The surface this minibinder covers, on a response regulator receiver protein from Shewanella, is formed by a helix and a neighbouring loop that runs into a second helix. Valine, proline, isoleucine and methionine make its middle hydrophobic, while aspartates sit at either end.

The target sequence: MDKSKILIIDDDPVCTGVLLAILGDDYDVTTANSGSGGIDILSSQTPDLILLDITMPEVNGYQVLKFLQEDPSRIDIPVVVISTLVESSDQEFAIKLGADDYVNKPIMPNVIQEKLEKYLR

The starting binder, 84 residues long: SIYARKIIKAVKFFMRILRKVRKSNLSKEEKRRIVNRMEREMEKQYKAFEKFLKEEGLKDYLREFLALKKESRELFKKVKRELQ

In silico complex, binder last:
């Protein structure tokens, strides 16, 4: 059986490094270090789930969500936001923009694995 | 524990990334920005990893983690000196 494909969009090499180390043996992981880089990858690949950092300095995380919402072929891809934002209003805003769930930094293996299992078959 | 092994793997992977940044053809200023950010974020992540290993009572993994954390900190010091 082919591994599920995970796209990670985060400009923080520590976060992408942690996620790659945790997930790389179990999943087919691709990383992008910017929102525009993530959109470029989405133009040629269809991941089974996206891990998206919404806290990138620009609105690139929100631009990625908007891109996904406007593309019927990608609207159903699960998006889990990774964030240092702990306010419930920030989390609610990400959900309104199309995110399916969120995970707070710092990343823990048990937490991220459980989220992925929830949204992948 | 599968999660403890993944923590050890993550620390080893951080050091590999740092070595790649060190050897890259990025400018000295770009390297300083990346390395300083990596150090800040790594320290936050280490606190979470250490707490998890302690709470789970995983003494052998905790010992291994602490040795890798020390090695990582020494590598950061060396790289930062080169970028002065």
């Amino acid at each position: 059986m082919d591994k599920s494909k995970i796209l990670i969009i985060d400009d923080d090499p520590v976060c992408t490094g942690v996620l790659l180390a945790i997930l790389g043996d179990d999943y087919d992981v691709t990383t992008a270090n910017s929102g525009s880089g993530g959109i470029d990858i989405l133009s040629s690949q269809t991941p089974d789930l996206i891990l998206l950092d919404i806290t990138m300095p620009e609105v690139n995380g929100y631009q990625v969500l908007k891109f996904l919402q406007e593309d019927p072929s990608r609207i159903d891809i699960p998006v889990v936001v990774i964030s240092t934002l702990v306010e419930s209003s920030d989390q609610e805003f990400a959900i309104k923009l199309g995110a399916d769930d969120y995970v707070n930094k710092p990343i823990m293996p048990n937490v991220i694995q459980e989220k992925l299992e929830k949204y992948l078959r | 524990s599968i999660y403890a092994r993944k923590i050890i793997k993550a620390v080893k992977f951080f050091m590999r990334i740092l070595r790649k940044v060190r050897k890259s053809n990025l400018s000295k200023e770009e390297k300083r920005r990346i390395v300083n950010r990596m150090e800040r974020e790594m320290e936050k992540q280490y606190k979470a990893f250490e707490k998890f290993l302690k709470e789970e009572g995983l003494k052998d993994y905790l010992r291994e983690f602490l040795a890798l954390k020390k090695e990582s900190r020494e590598l950061f010091k060396k790289v930062k000196r080169e970028l002065q």

The binder met this surface with its first two helices. Each round tested a variant against the template, meaning the best design so far. All the structures and binding effects described here came from computation, not from measurement.

Round 1 made the substitution Phe49Trp in the binder's second helix, where the phenylalanine rested on the target's Val18 and Met108. In the model, this appeared to enhance binding. The tryptophan kept both contacts and added a hydrogen bond to the backbone of target Ile107, although binder Gln45 lost touch with Val18. The ring NH, which phenylalanine lacks, probably helped by anchoring a hydrophobic side chain to the loop. Trp49 joined the template.

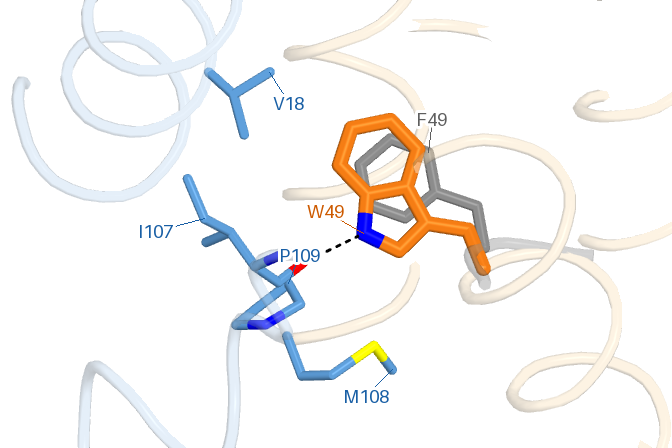
Phe49Trp, with the old side chain in gray, the new one in orange, and the target's Val18, Ile107, Met108 and Pro109 in blue. Each close-up shows one of several predicted models, with close polar atoms joined by dashes; only those that persist from model to model count as bonds in the text.

Round 2 tried Gln45Val, one turn earlier on that helix. The glutamine lay against target Pro106 and Ile107 and hydrogen-bonded to the Ile107 backbone. The variant's predicted binding fell short of the template's. Valine only grazed Pro106, and a short side chain with no polar group seems a poor way to reach this loop.

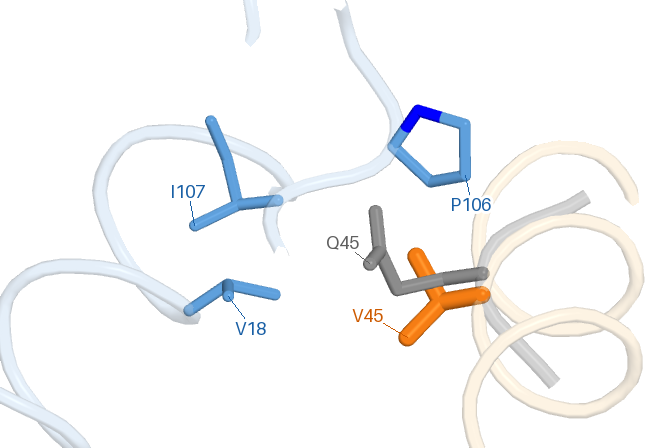
Gln45Val beside the target's Val18, Pro106 and Ile107.

In round 3, Phe52Lys replaced a ring farther along the second helix that leaned on target Met108. The computed outcome was a loss of binding. Lysine still reached Met108, while binder Lys6 stopped packing against target Ile22. A flexible, charged chain is likely a poorer partner for methionine than a broad aromatic face.

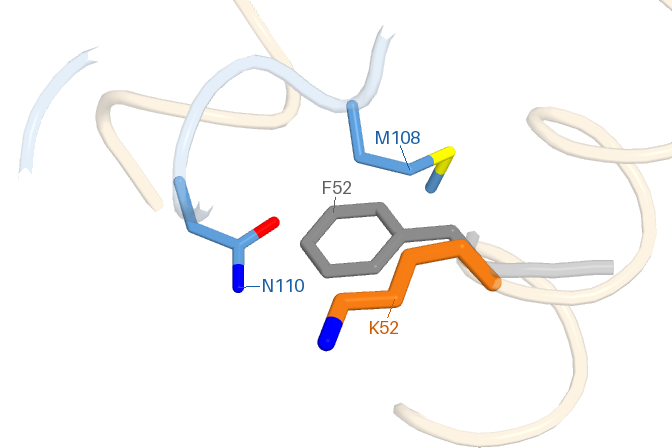
Phe52Lys with target residues Met108 and Asn110.

Round 4 moved to the other end of that helix with Arg37Met. The arginine formed a salt bridge with target Asp11 and lay against Asp12. As modelled, the substitution impaired binding. Methionine settled on target Pro13 instead, which suggests that a hydrophobic contact could not make up for removing a positive charge beside the aspartates.

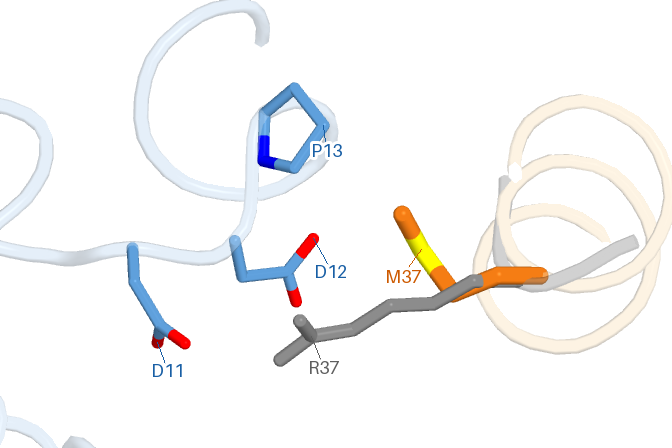
Arg37Met near the target's Asp11, Asp12 and Pro13.

Round 5 returned to the phenylalanine resting on target Met108, this time with Phe52Trp. The variant outperformed the template in predicted binding. Tryptophan held on to Met108 and extended to target Asn110, and binder Phe14 picked up a contact with target Gly17. Taken with the lysine result, this points to a position that rewards a wide aromatic surface. Trp52 was carried forward alongside Trp49.

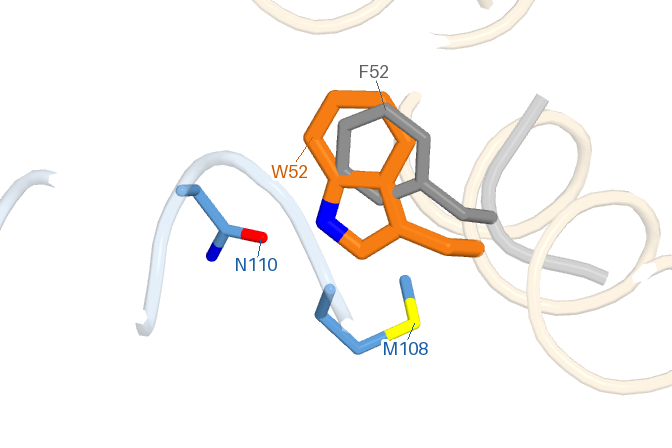
Phe52Trp with target residues Met108 and Asn110.

Round 6 tested Lys6Arg in the binder's first helix. The lysine touched target Ile22 and Pro109, hydrogen-bonded to the Ile22 backbone and made a salt bridge with Asp26. The predicted result was weaker engagement. Arginine kept the salt bridge and found a hydrogen bond to target Gln113, but gave up Ile22 and Pro109, and binder Phe14 and Trp52 also lost contacts. Since the charge was unchanged, lysine's particular reach and shape probably mattered.

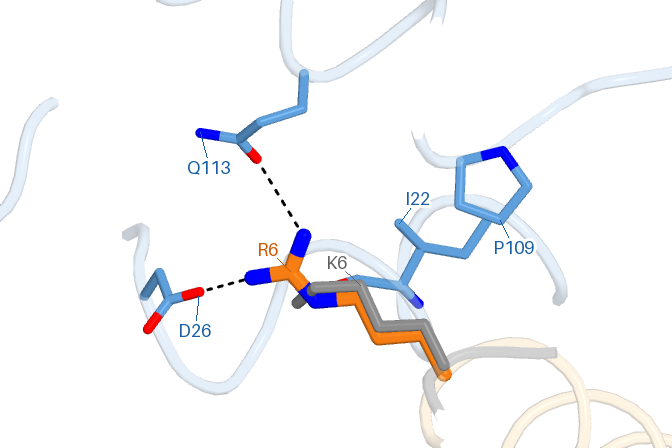
Lys6Arg among the target's Ile22, Asp26, Pro109 and Gln113.

Round 7 applied Gln45Ile to the glutamine that sat on target Pro106 and bonded to the Ile107 backbone. The substitution appeared to weaken modelled binding. Isoleucine made only glancing contact with the target's Val14, Val18 and Pro106. It is larger than valine but equally unable to form a side-chain hydrogen bond, which may explain both results.

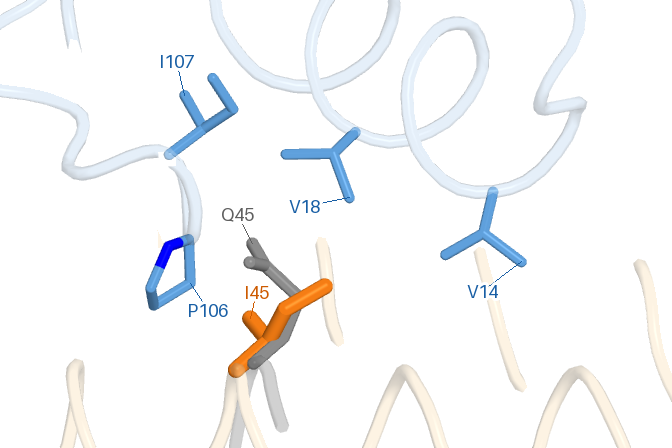
Gln45Ile with the target's Val14, Val18, Pro106 and Ile107.

Round 8 repeated Gln45Val, now on the template with both tryptophans, where the glutamine still held target Pro106 and Ile107. This variant was predicted to bind less well than the template. Valine again merely brushed Pro106, and binder Lys6 slipped off target Pro109. The glutamine's hydrogen bond seemed to be valuable in both backgrounds.

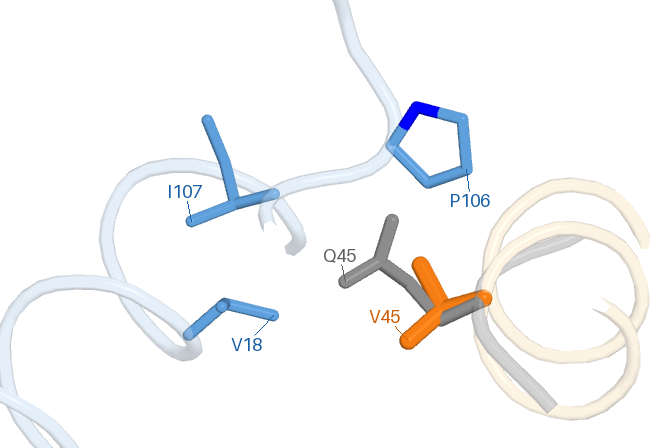
Gln45Val shown against target Val18, Pro106 and Ile107.

Round 9 introduced Tyr3Leu near the start of the first helix, where the tyrosine spread across target Pro109, Asn110 and Gln113. The effect on computed binding was a decline. Leucine retained Pro109 and Asn110 but not Gln113, and binder Lys6 lost Pro109. The longer, flatter tyrosine probably covers the beginning of this target helix more fully.

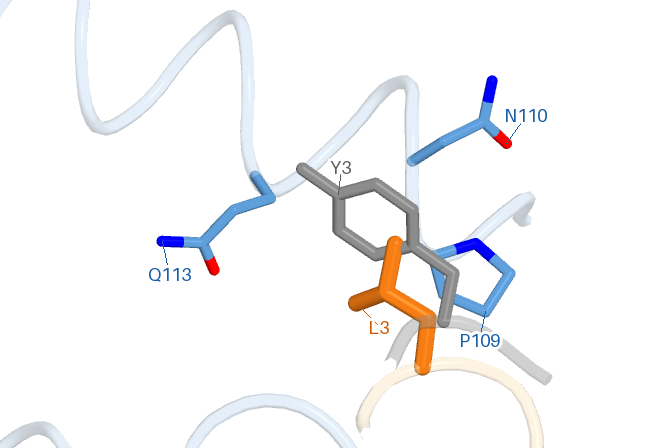
Tyr3Leu next to the target's Pro109, Asn110 and Gln113.

Round 10 examined Arg37Lys. In the template of that round, the arginine formed salt bridges with both target Asp11 and Asp12. Modelled binding appeared essentially unaffected, and the template kept its arginine. Lysine only skimmed the two aspartates, and binder Phe14 lost target Gly17 and Val18. Set beside the methionine result, this suggests that a positive charge near the acidic loop matters more than exact salt-bridge geometry.

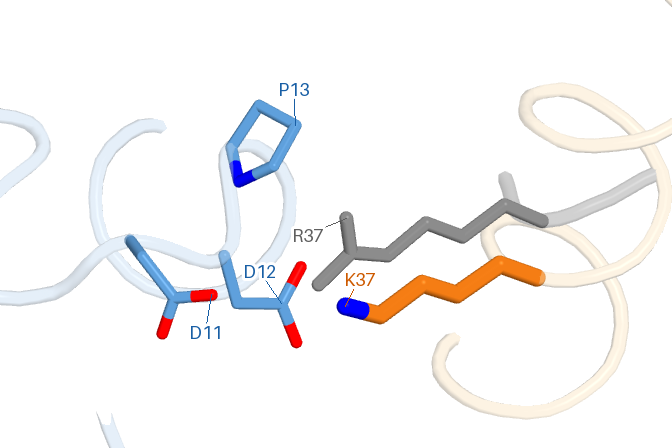
Arg37Lys near the target's Asp11, Asp12 and Pro13.

Round 11 combined two substitutions, Lys9Asn/Lys44Trp. Lys9, on the first helix, formed a salt bridge with target Asp25, while Lys44, on the second, hardly reached target Pro106. In predicted binding, the pair underperformed the template. Asn9 made no lasting contact, whereas Trp44 lay against target Thr84, Lys105 and Pro106. The lost salt bridge may have outweighed the new packing, but neither substitution was tested alone.

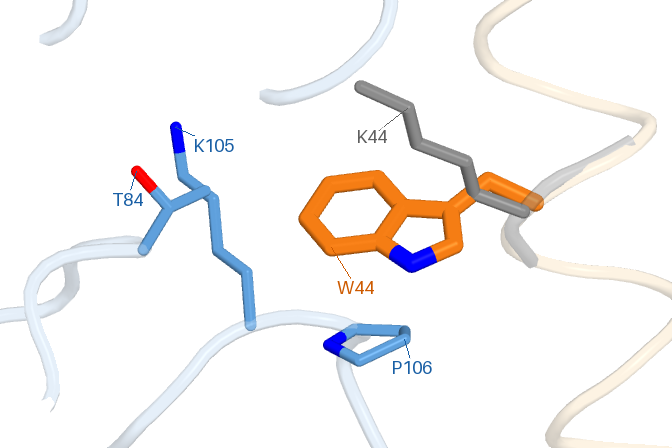
Lys44Trp with the target's Thr84, Lys105 and Pro106.

In round 12, Phe13Ser removed a first-helix ring that lay over target Gly17 and Ala21. The predicted outcome was no real change in binding, so the template stayed as it was. Serine scarcely met either residue. Nearby contacts shuffled: binder Ala10 and Met42 gained target Val18, binder Phe14 lost Gly17 and Val18, and Met42 left the target's Val14. The ring looked dispensable, perhaps because its neighbours could resettle.

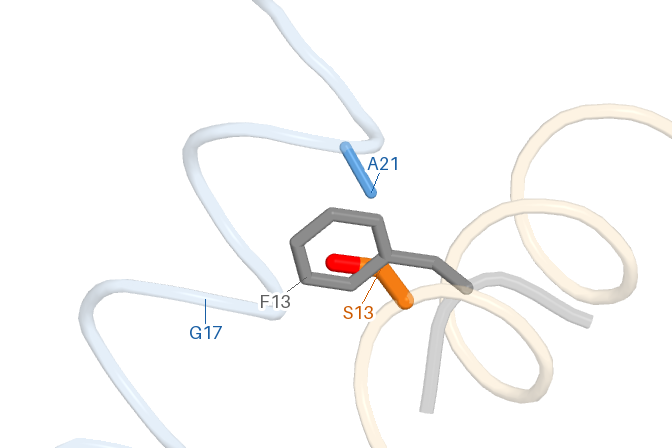
Phe13Ser opposite target Gly17 and Ala21.

Round 13 tried Glu41Leu in the second helix. The glutamate rested on target Val14, close to the like charge of target Asp12. The model indicated impaired binding. Leucine kept the Val14 contact and removed the apparent repulsion, so the contacts do not explain this result.

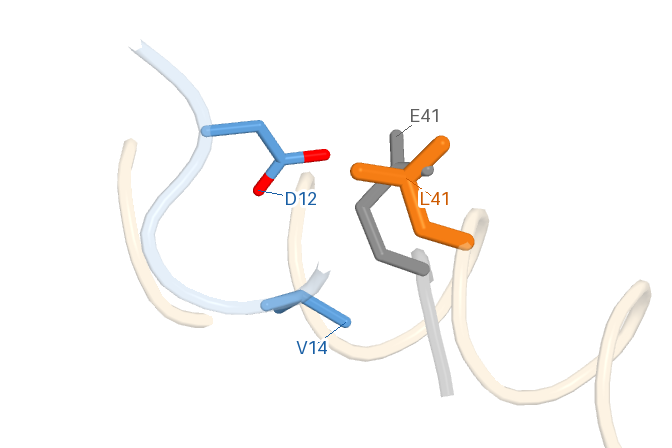
Glu41Leu beside the target's Asp12 and Val14.

Round 14 made Met38Ile, at a second-helix methionine in only faint contact with target Val14. The variant's predicted binding paralleled the template's, and the substitution was not carried forward. Isoleucine sat more firmly on Val14, but trading one hydrophobic side chain for another here apparently counted for little.

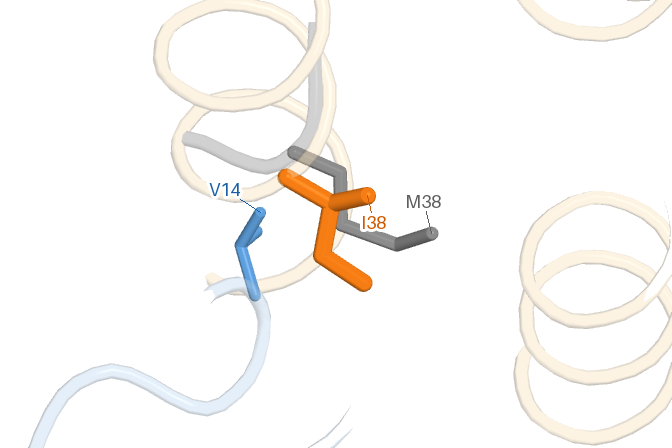
Met38Ile alongside target Val14.

Round 15 changed two neighbours in the first helix with Phe13Val/Phe14Val. Binder Phe13 covered target Gly17 and Ala21, and binder Phe14 touched the target's Val14, Gly17 and Val18. The outcome for predicted binding was a large improvement, and both valines entered the template.

The binder's Val13 kept Gly17 and Ala21, while its Val14 touched only the target's own Val14. Elsewhere, binder Ala10, Met38 and Glu41 gained contacts with target Val18, Pro13 and Cys15 respectively, though Trp52 lost target Asn110. Smaller side chains may have let both binder helices seat more closely on the target helix. Neither valine was tried alone, so the credit belongs to the pair.

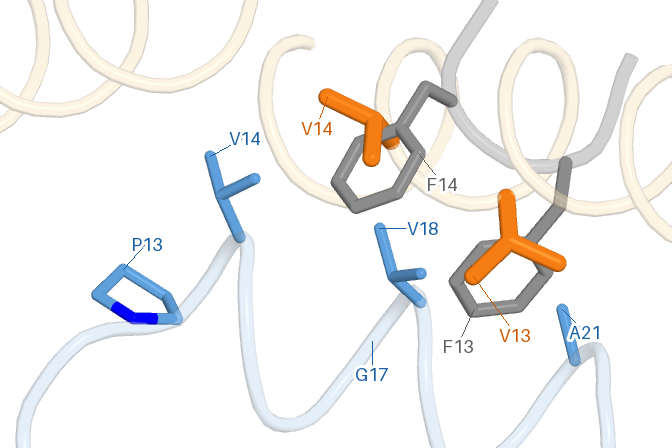
Phe13Val/Phe14Val facing the target's Pro13, Val14, Gly17, Val18 and Ala21.

Round 16 tested Trp49Leu, at the tryptophan that spanned target Val18 and Met108 and hydrogen-bonded to the Ile107 backbone. The substitution appeared to impair modelled binding severely, and Trp49 stayed. Leucine kept only Met108, while binder Lys6 lost target Pro109 and binder Glu41 lost target Cys15. Together with round 1, this suggests that the site benefits from both a large ring and a hydrogen-bond donor.

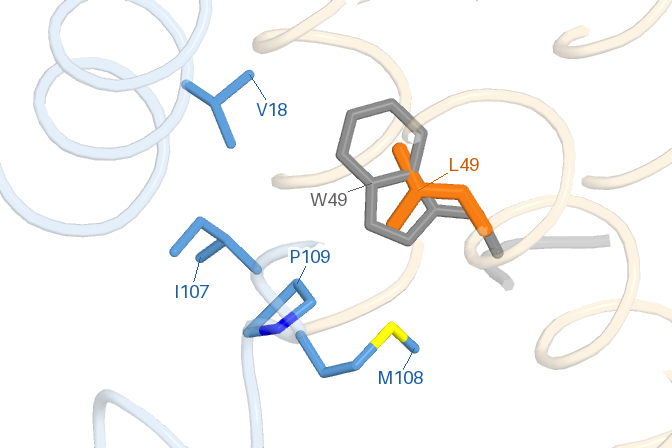
Trp49Leu with the target's Val18, Ile107, Met108 and Pro109.

The best design overall was the round 15 variant, which carried Phe13Val/Phe14Val/Phe49Trp/Phe52Trp. Its predicted binding was far better than that of the starting design, and its interface was modelled with confidence.

Its sequence: SIYARKIIKAVKVVMRILRKVRKSNLSKEEKRRIVNRMEREMEKQYKAWEKWLKEEGLKDYLREFLALKKESRELFKKVKRELQ

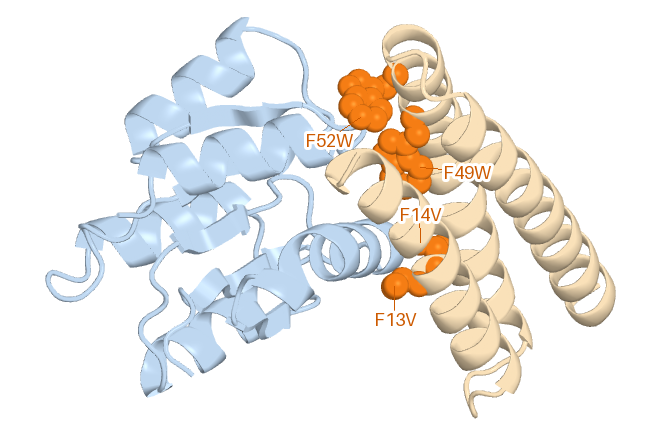
The whole final complex, with the target in pale blue, the binder in pale orange and the side chains that differ from the start as orange spheres.

Against this target, the predictions favored a binder that grips the loop from Pro106 to Met108 with both packing and hydrogen bonds. That meant tryptophan at binder position 49 and glutamine at 45, each bonded to the target's Ile107 backbone, with another tryptophan at 52 over Met108. Beside the loop, binder Tyr3 was preferred to leucine. Facing the target helix from Val14 to Ala21, a pair of compact valines at binder positions 13 and 14 was strongly favored over two phenylalanines, while position 38 accepted methionine or isoleucine.

At the acidic ends of the site, the predictions favored positive charge: arginine or lysine at binder position 37 near target Asp11 and Asp12, lysine rather than arginine at 6 for Asp26, and possibly lysine at 9 for Asp25. They argued against branched hydrophobic residues at 45, leucine at 49, lysine at 52 and methionine at 37, and against replacing binder Glu41 with leucine, even though that glutamate sits near a like charge.